# Mutating a minibinder against a DUF1854 protein

The target was a bacterial DUF1854 domain-containing protein.

Target sequence: MHGMDERNREPEPLAALRLVEPQQVHFWHDDEGRFCAEIDGEVFTDVKPVRNFPVQARDRLISLLDAADEEIAILTTVHGLDPASRQALEAELEKRYFIPVIQAIHHIEGRFGITRWFVMTDRGERVFDVRERGDVRYYPGRRVVIRDADGNLYEIPDYDRLDWRSRLLLEEAT

Starting binder: MTEREELLYDVKVLYNIYIKKKLKEAPPDVSDEELEEIIENATDDFIEGMAIRQGMTVEEMREVFKEAMELP

A model of the two together, with the target as the first chain:
Amino acid sequence: MHGMDERNREPEPLAALRLVEPQQVHFWHDDEGRFCAEIDGEVFTDVKPVRNFPVQARDRLISLLDAADEEIAILTTVHGLDPASRQALEAELEKRYFIPVIQAIHHIEGRFGITRWFVMTDRGERVFDVRERGDVRYYPGRRVVIRDADGNLYEIPDYDRLDWRSRLLLEEAT
Amino acid sequence: MTEREELLYDVKVLYNIYIKKKLKEAPPDVSDEELEEIIENATDDFIEGMAIRQGMTVEEMREVFKEAMELP
């Protein structure tokens, strides 16, 4: 058996990295809104795309992680994805890397440590549940980050810039 | 970003992912000497593979690799 002709290339030393080109993948959201990928015909559900270059080269080397945060593959570039896959990936990355900024708190209601928040954000109005007081976290610089029951994050960049009513509601809920 | 800068950051990112996978594959009870050898061999393999991927010589990629590892 002659190795030179049937072996266009020997297995590369980089075989441990699953580098995939845009032509090898398809992305979509399923009926439950989970981000899914098909890579060389194999389907993965609940995939997490992660930017390795969040600022300069946002379209290069996007890691695709499974639910256990183990790396499935690395997409080399988004350029060349079919339009539906490009749109699905961009939507998922926007969701993961965009944290809505709370501009006002209209109402907070609830009992026994579980609260429902009615807020205006820079992405429009949101209604979400917060399961524990510990899911509202205060950071240096008067910054507050809220995690809802579904794991989504919301930010108040400076609670002193909230109107008086919103500040009162925030204080009462924490 | 220049083409050179893109390459340097690609190398840094890919190496960090690559070496993490190789270390995870190592038996948990390896000696420090065995671990150093694993790292050295994996690093040489990475440089060779990247050289092939980029159409460079191993010597050229070794210089790229050194520069990439100095990135912040």

All structures and effects on binding were predicted computationally, and none was measured.

## Trial 1: D10Y+I17W

The starting binder served as the first reference. On its helix 1, D10 formed a salt bridge with target R60 and touched target L61, while I17 lay against target L17, E71 and I74. Predicted affinity decreased sharply. The binder could not be placed reliably, perhaps because two bulky rings crowded the interface.

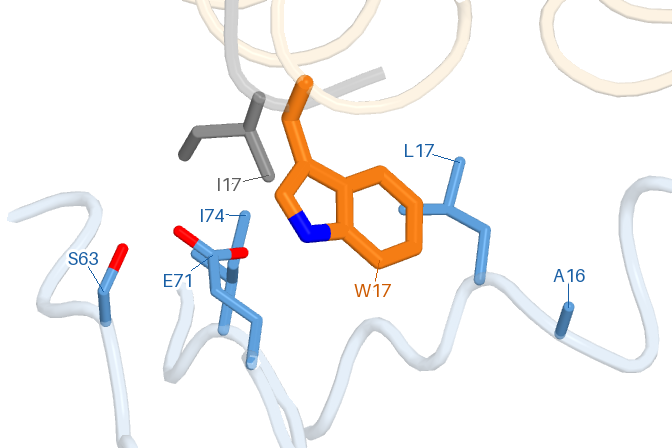
Binder I17W near target L17, E71 and I74, with the old side chain gray, the new one orange and target residues blue. Here and below, any dashes link polar atoms that lie close in one sampled model; the discussion ignores those that don't recur across predictions.

## Trial 2: D10F+L14V+I52E

Binder D10 paired with target R60, binder L14 touched target L17 and L61, and binder I52, on helix 2, had no lasting contact. The variant came out far behind in the prediction. Its position was uncertain, though losing a charge pair and shortening a hydrophobic contact were plausible causes.

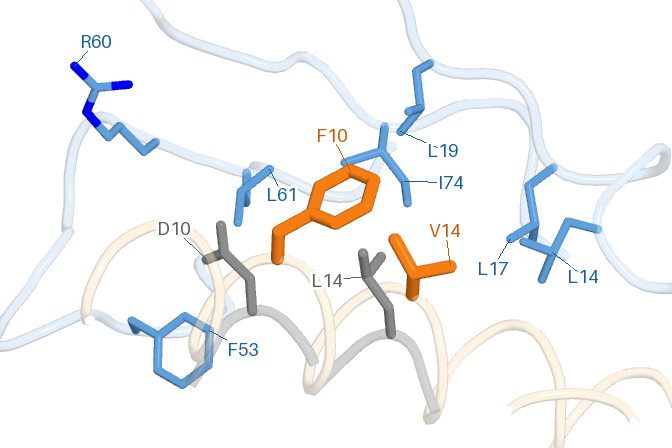
Binder D10F+L14V beside target L17, R60 and L61.

## Trial 3: L14V+I17L+K21F

Binder L14 and I17 shared target L17, and binder K21 rested against target A16 and E71. The predicted effect was strongly negative, with no dependable binding mode. All three replacements were hydrophobic, so shape, or the lysine's charge, probably mattered too.

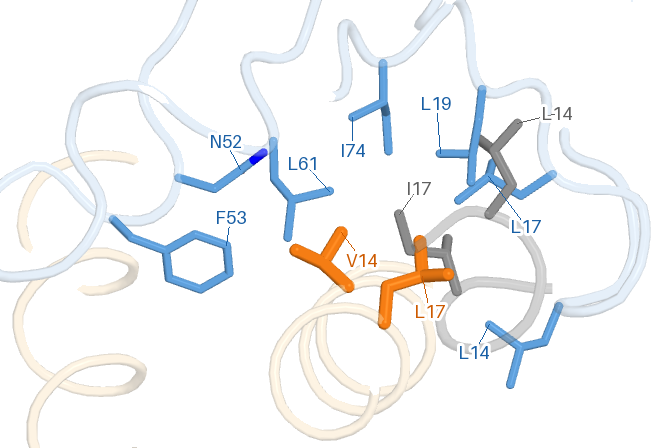
Binder L14V+I17L among target L17, L61 and I74.

## Trial 4: M1L+D10Y

The binder's terminal M1 touched target Q56, and its D10 met target R60 and L61. This pair was expected to hurt. Leucine only grazed Q56, while tyrosine kept L61 but gave up the salt bridge, a likely cost. Since the binder still docked with D10Y, I17W probably contributed to the larger loss in trial 1.

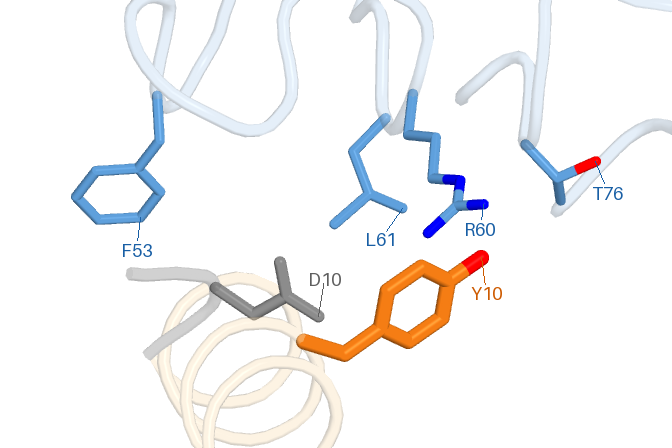
Binder D10Y with target F53, R60 and L61.

## Trial 5: E48L+R53M

On binder helix 2, E48 brushed target P13, while R53 lay across target L14 and L19 and paired with target E21. The result was a poorer predicted binder. The new leucine found no steady partner, and methionine retained both hydrophobic contacts, which pointed to the missing charge as a possible cause.

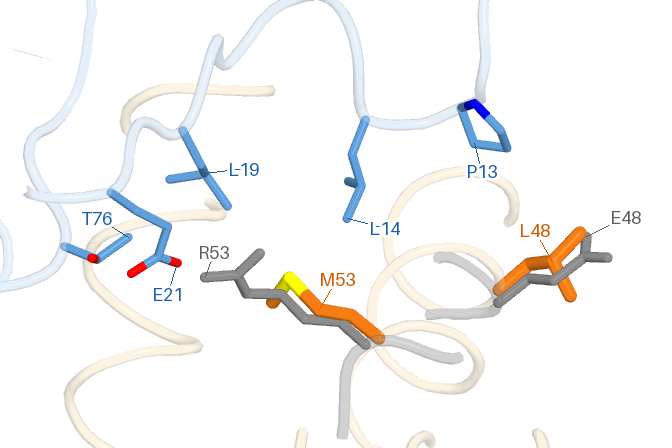
Binder E48L+R53M near target P13, L14, L19 and E21.

## Trial 6: Y9F+F46M+I52W

Binder Y9 touched target F53, binder F46 touched target L14, and binder I52 lacked a stable partner. Predicted affinity hardly changed, so the reference stayed. Phenylalanine kept F53, methionine met target L17, and tryptophan spread over target R7, E10, P11 and L14. Binder Y18 gained a hydrogen bond to target E12, but binder M50 left target L14, so gains and losses may have cancelled.

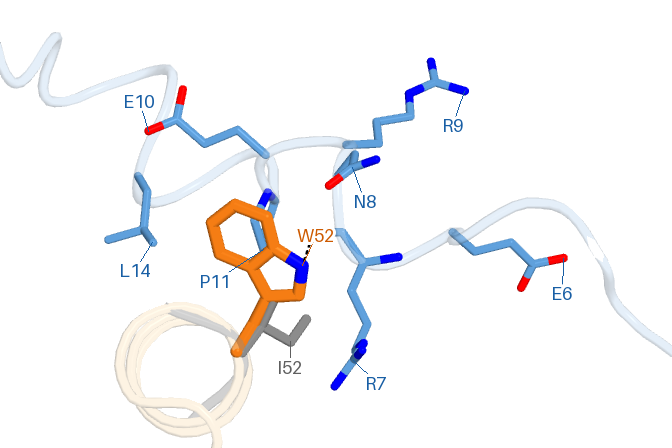
Binder I52W by target R7, E10, P11 and L14, with the old binder overlaid on the new pose.

## Trial 7: G49A+I52Y

On binder helix 2, G49 only skimmed target P13 and L14, and I52 held no regular contact. The pair came out ahead in the prediction and became the reference. Alanine nestled against target P11, P13 and L14, and tyrosine leaned on P11. Target E12 gained a hydrogen bond from binder Y18 and a salt bridge from binder K22, although binder M1, F46 and M50 lost contacts. The added methyl may have filled a gap and steadied the helix, but its share could not be separated from the ring's.

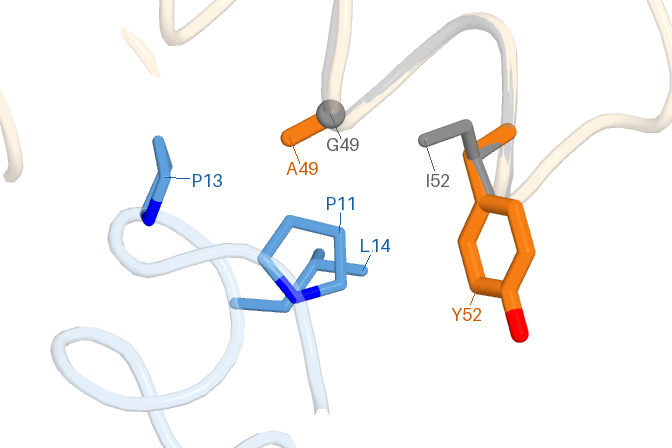
Binder G49A+I52Y against target P11, P13 and L14, with the old binder overlaid on the new pose.

## Trial 8: Y18N+L71Y

Binder Y18 hydrogen-bonded to target E12 and covered target P13, A16 and L17, whereas L71, in the binder's tail, had no steady contact. These mutations were expected to hurt badly. Asparagine reached only target L17, the new tyrosine stayed unengaged, and contacts rearranged along helix 1. Removing the Y18 ring and hydroxyl was the likelier cause.

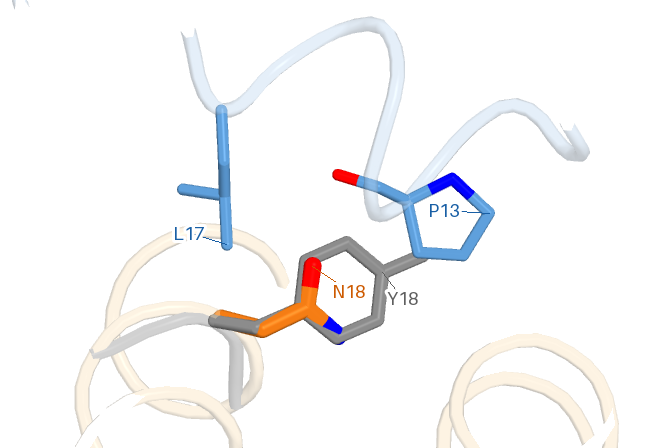
Binder Y18N near target P13 and L17, with the old binder overlaid on the new pose.

## Trial 9: L14E+I17T

Binder L14 sat among target L17, L19 and L61, and binder I17 against target L17 and I74. The variant was a much poorer predicted binder and had no trustworthy placement. Burying a charge and a hydroxyl in this hydrophobic patch was presumably costly.

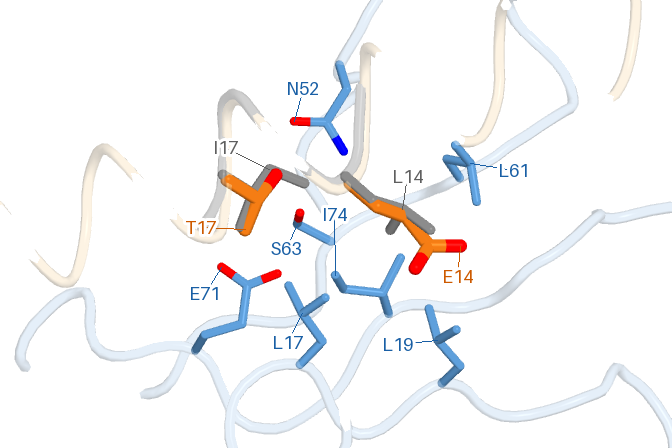
Binder L14E+I17T among target L17, L19, L61 and I74, with the variant overlaid on the earlier pose.

## Trial 10: I17P+K22L+E70Y

Binder I17 touched target L17 and I74, binder K22 paired with target E12, and binder E70, on helix 3, had no consistent partner. A large decrease in predicted affinity followed, leaving the docking unresolved. Proline probably disrupted helix 1, and leucine could not replace the salt bridge.

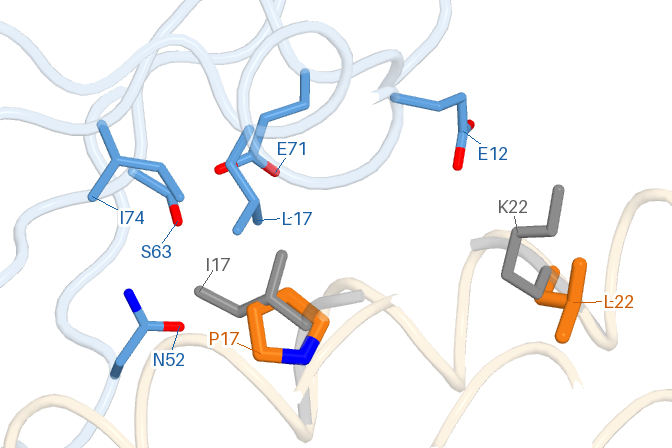
Binder I17P+K22L near target E12, L17 and I74, with the variant overlaid on the earlier pose.

## Trial 11: D10E+K20R

On binder helix 1, D10 met target R60 and L61, while K20 made no sustained contact. The predicted effect was positive, and both mutations entered the reference. Glutamate preserved aspartate's contacts, and arginine added a salt bridge to target E71, though binder L14 slipped off target L61. Arginine's longer reach offered a plausible explanation, but neither mutation was tested alone.

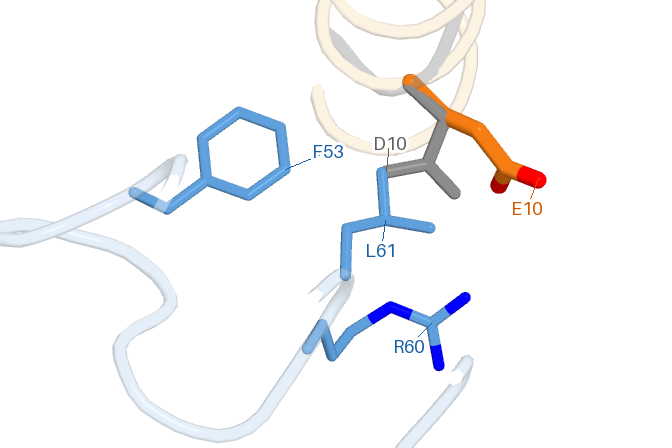
Binder D10E beside target F53, R60 and L61, with the old binder overlaid on the new pose.

## Trial 12: E6I+E70K

In this reference, neither binder E6, early in helix 1, nor binder E70 steadily touched the target. The variant came out about level in the prediction and was not kept. Isoleucine settled against target R60 and binder L14 regained target L61, while the lysine stayed free. The added packing apparently counted for little, or E70K offset it.

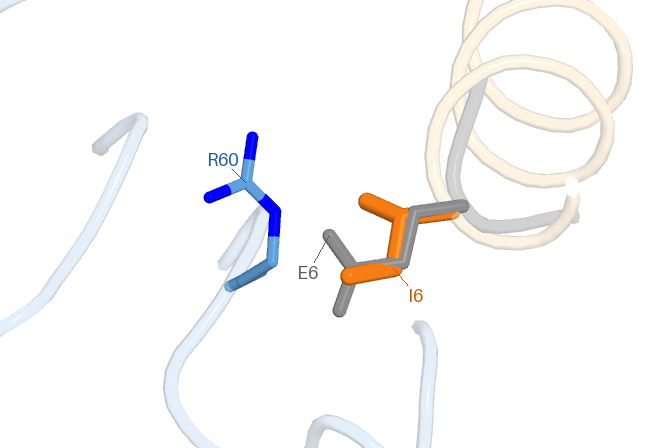
Binder E6I next to target R60.

## Trial 13: E6I+V30A+Q54H

Binder E6, V30 in a loop and Q54 on helix 2 all lacked lasting target contacts. Predicted affinity increased, making this the reference. Isoleucine again met target R60, binder Y9 reached target P54, and binder L14 recovered target L61. Meanwhile binder E10 lost its salt bridge and binder A49 left target L14. Neither A30 nor H54 engaged the target, so the contacts did not clearly explain the difference from trial 12.

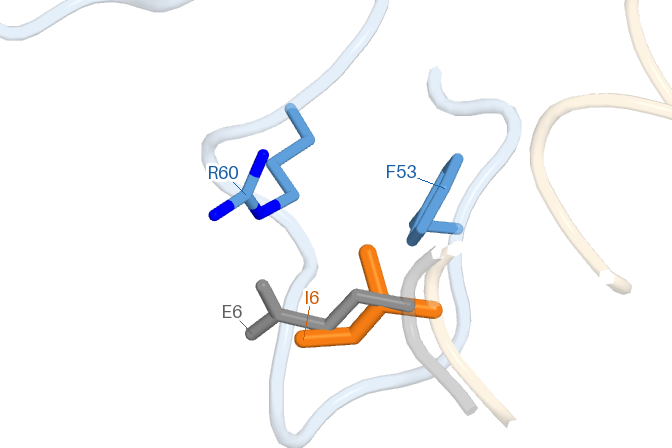
Binder E6I with target F53 and R60.

## Trial 14: R20L+A49L

Binder R20 paired with target E71, and binder A49 fitted against target P11 and P13. In the prediction, this variant fell far behind. The E71 bridge vanished, and although L49 touched target P11 and L14, the binder shifted, breaking the hydrogen bond and salt bridge to target E12. Leucine was probably too large for the space alanine occupied.

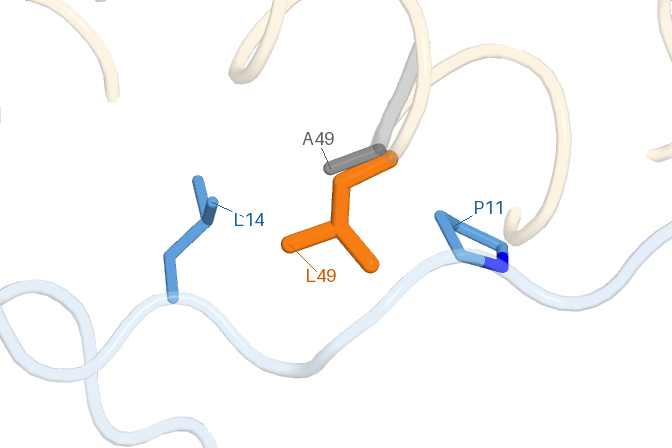
Binder A49L by target P11 and L14, with the old binder overlaid on the new pose.

## Trial 15: Y9V+K24R

Binder Y9 lay on target F53 and P54, and binder K24 paired with target E70. The predicted effect was negative. Arginine maintained the salt bridge, but valine reached only F53, suggesting that the lost ring mattered more.

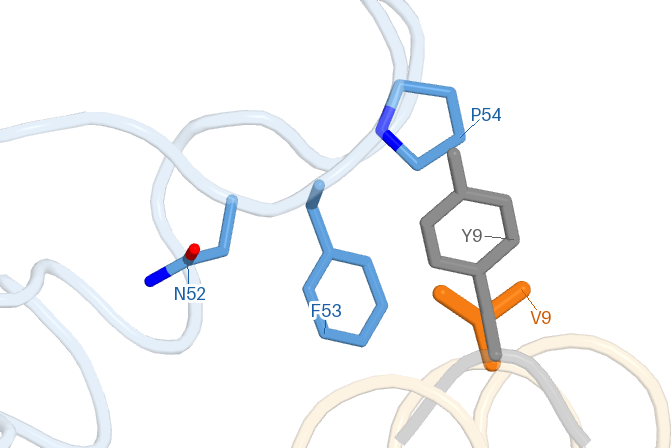
Binder Y9V near target N52, F53 and P54.

## Trial 16: I6Y+Y9E+K24E

Binder I6 touched target R60, binder Y9 covered target F53 and P54, and binder K24 bridged to target E70. Together, the mutations were expected to hurt, and the reference stood. Y6 kept R60, but E9 lost P54 and E24 lost its partner. Reduced packing and repulsion from target E70 could both have contributed.

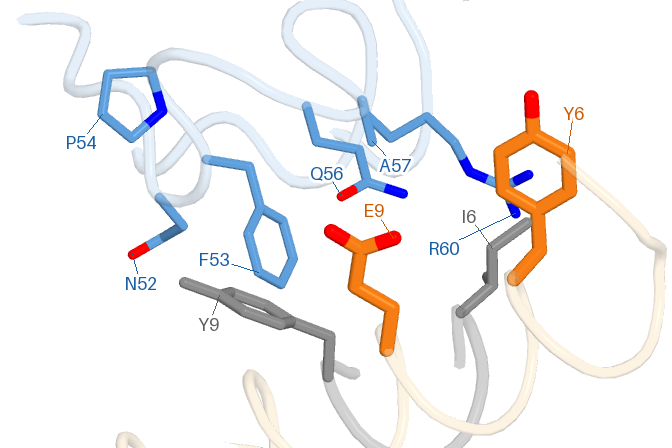
Binder I6Y+Y9E beside target F53, P54 and R60.

## The final design and what the target wants

The best design came from trial 13 and carried E6I+D10E+K20R+V30A+G49A+I52Y+Q54H. It was a far better predicted binder than the start, with a confidently modelled interface.

Final binder: MTEREILLYEVKVLYNIYIRKKLKEAPPDASDEELEEIIENATDDFIEAMAYRHGMTVEEMREVFKEAMELP

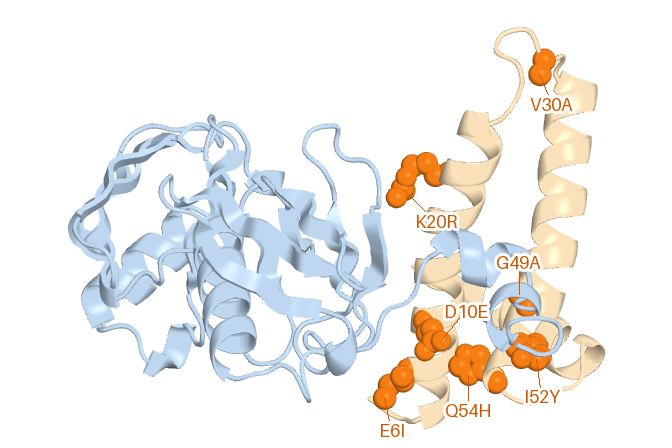
The final complex, with the target pale blue, the binder pale orange and side chains that differ from the start as orange spheres.

The predictions favored a hydrophobic center on binder helix 1, with V13, L14 and I17 covering target L17, L19, L61 and I74. Aromatics flanked it: binder Y9 on target F53 and P54, and binder Y18 across target P13, A16 and L17, hydrogen-bonded to target E12. Around the rim, the binder's positive R20, K22 and K24 matched target E71, E12 and E70, respectively. Binder position 10 did best as an acid, although its salt bridge was absent from the final model.

On binder helix 2, the preferred combination was a small alanine at 49 and tyrosine at 52, both against target P11, with arginine at 53 over target L14 and L19.

The predictions disfavored variants that reshaped binder positions 14 and 17 or made them polar, removed the rings at 9 or 18, put an aromatic at 10 or leucine at 49, or stripped the positive charges. Because mutations always came in groups, these preferences at single positions remain inferences.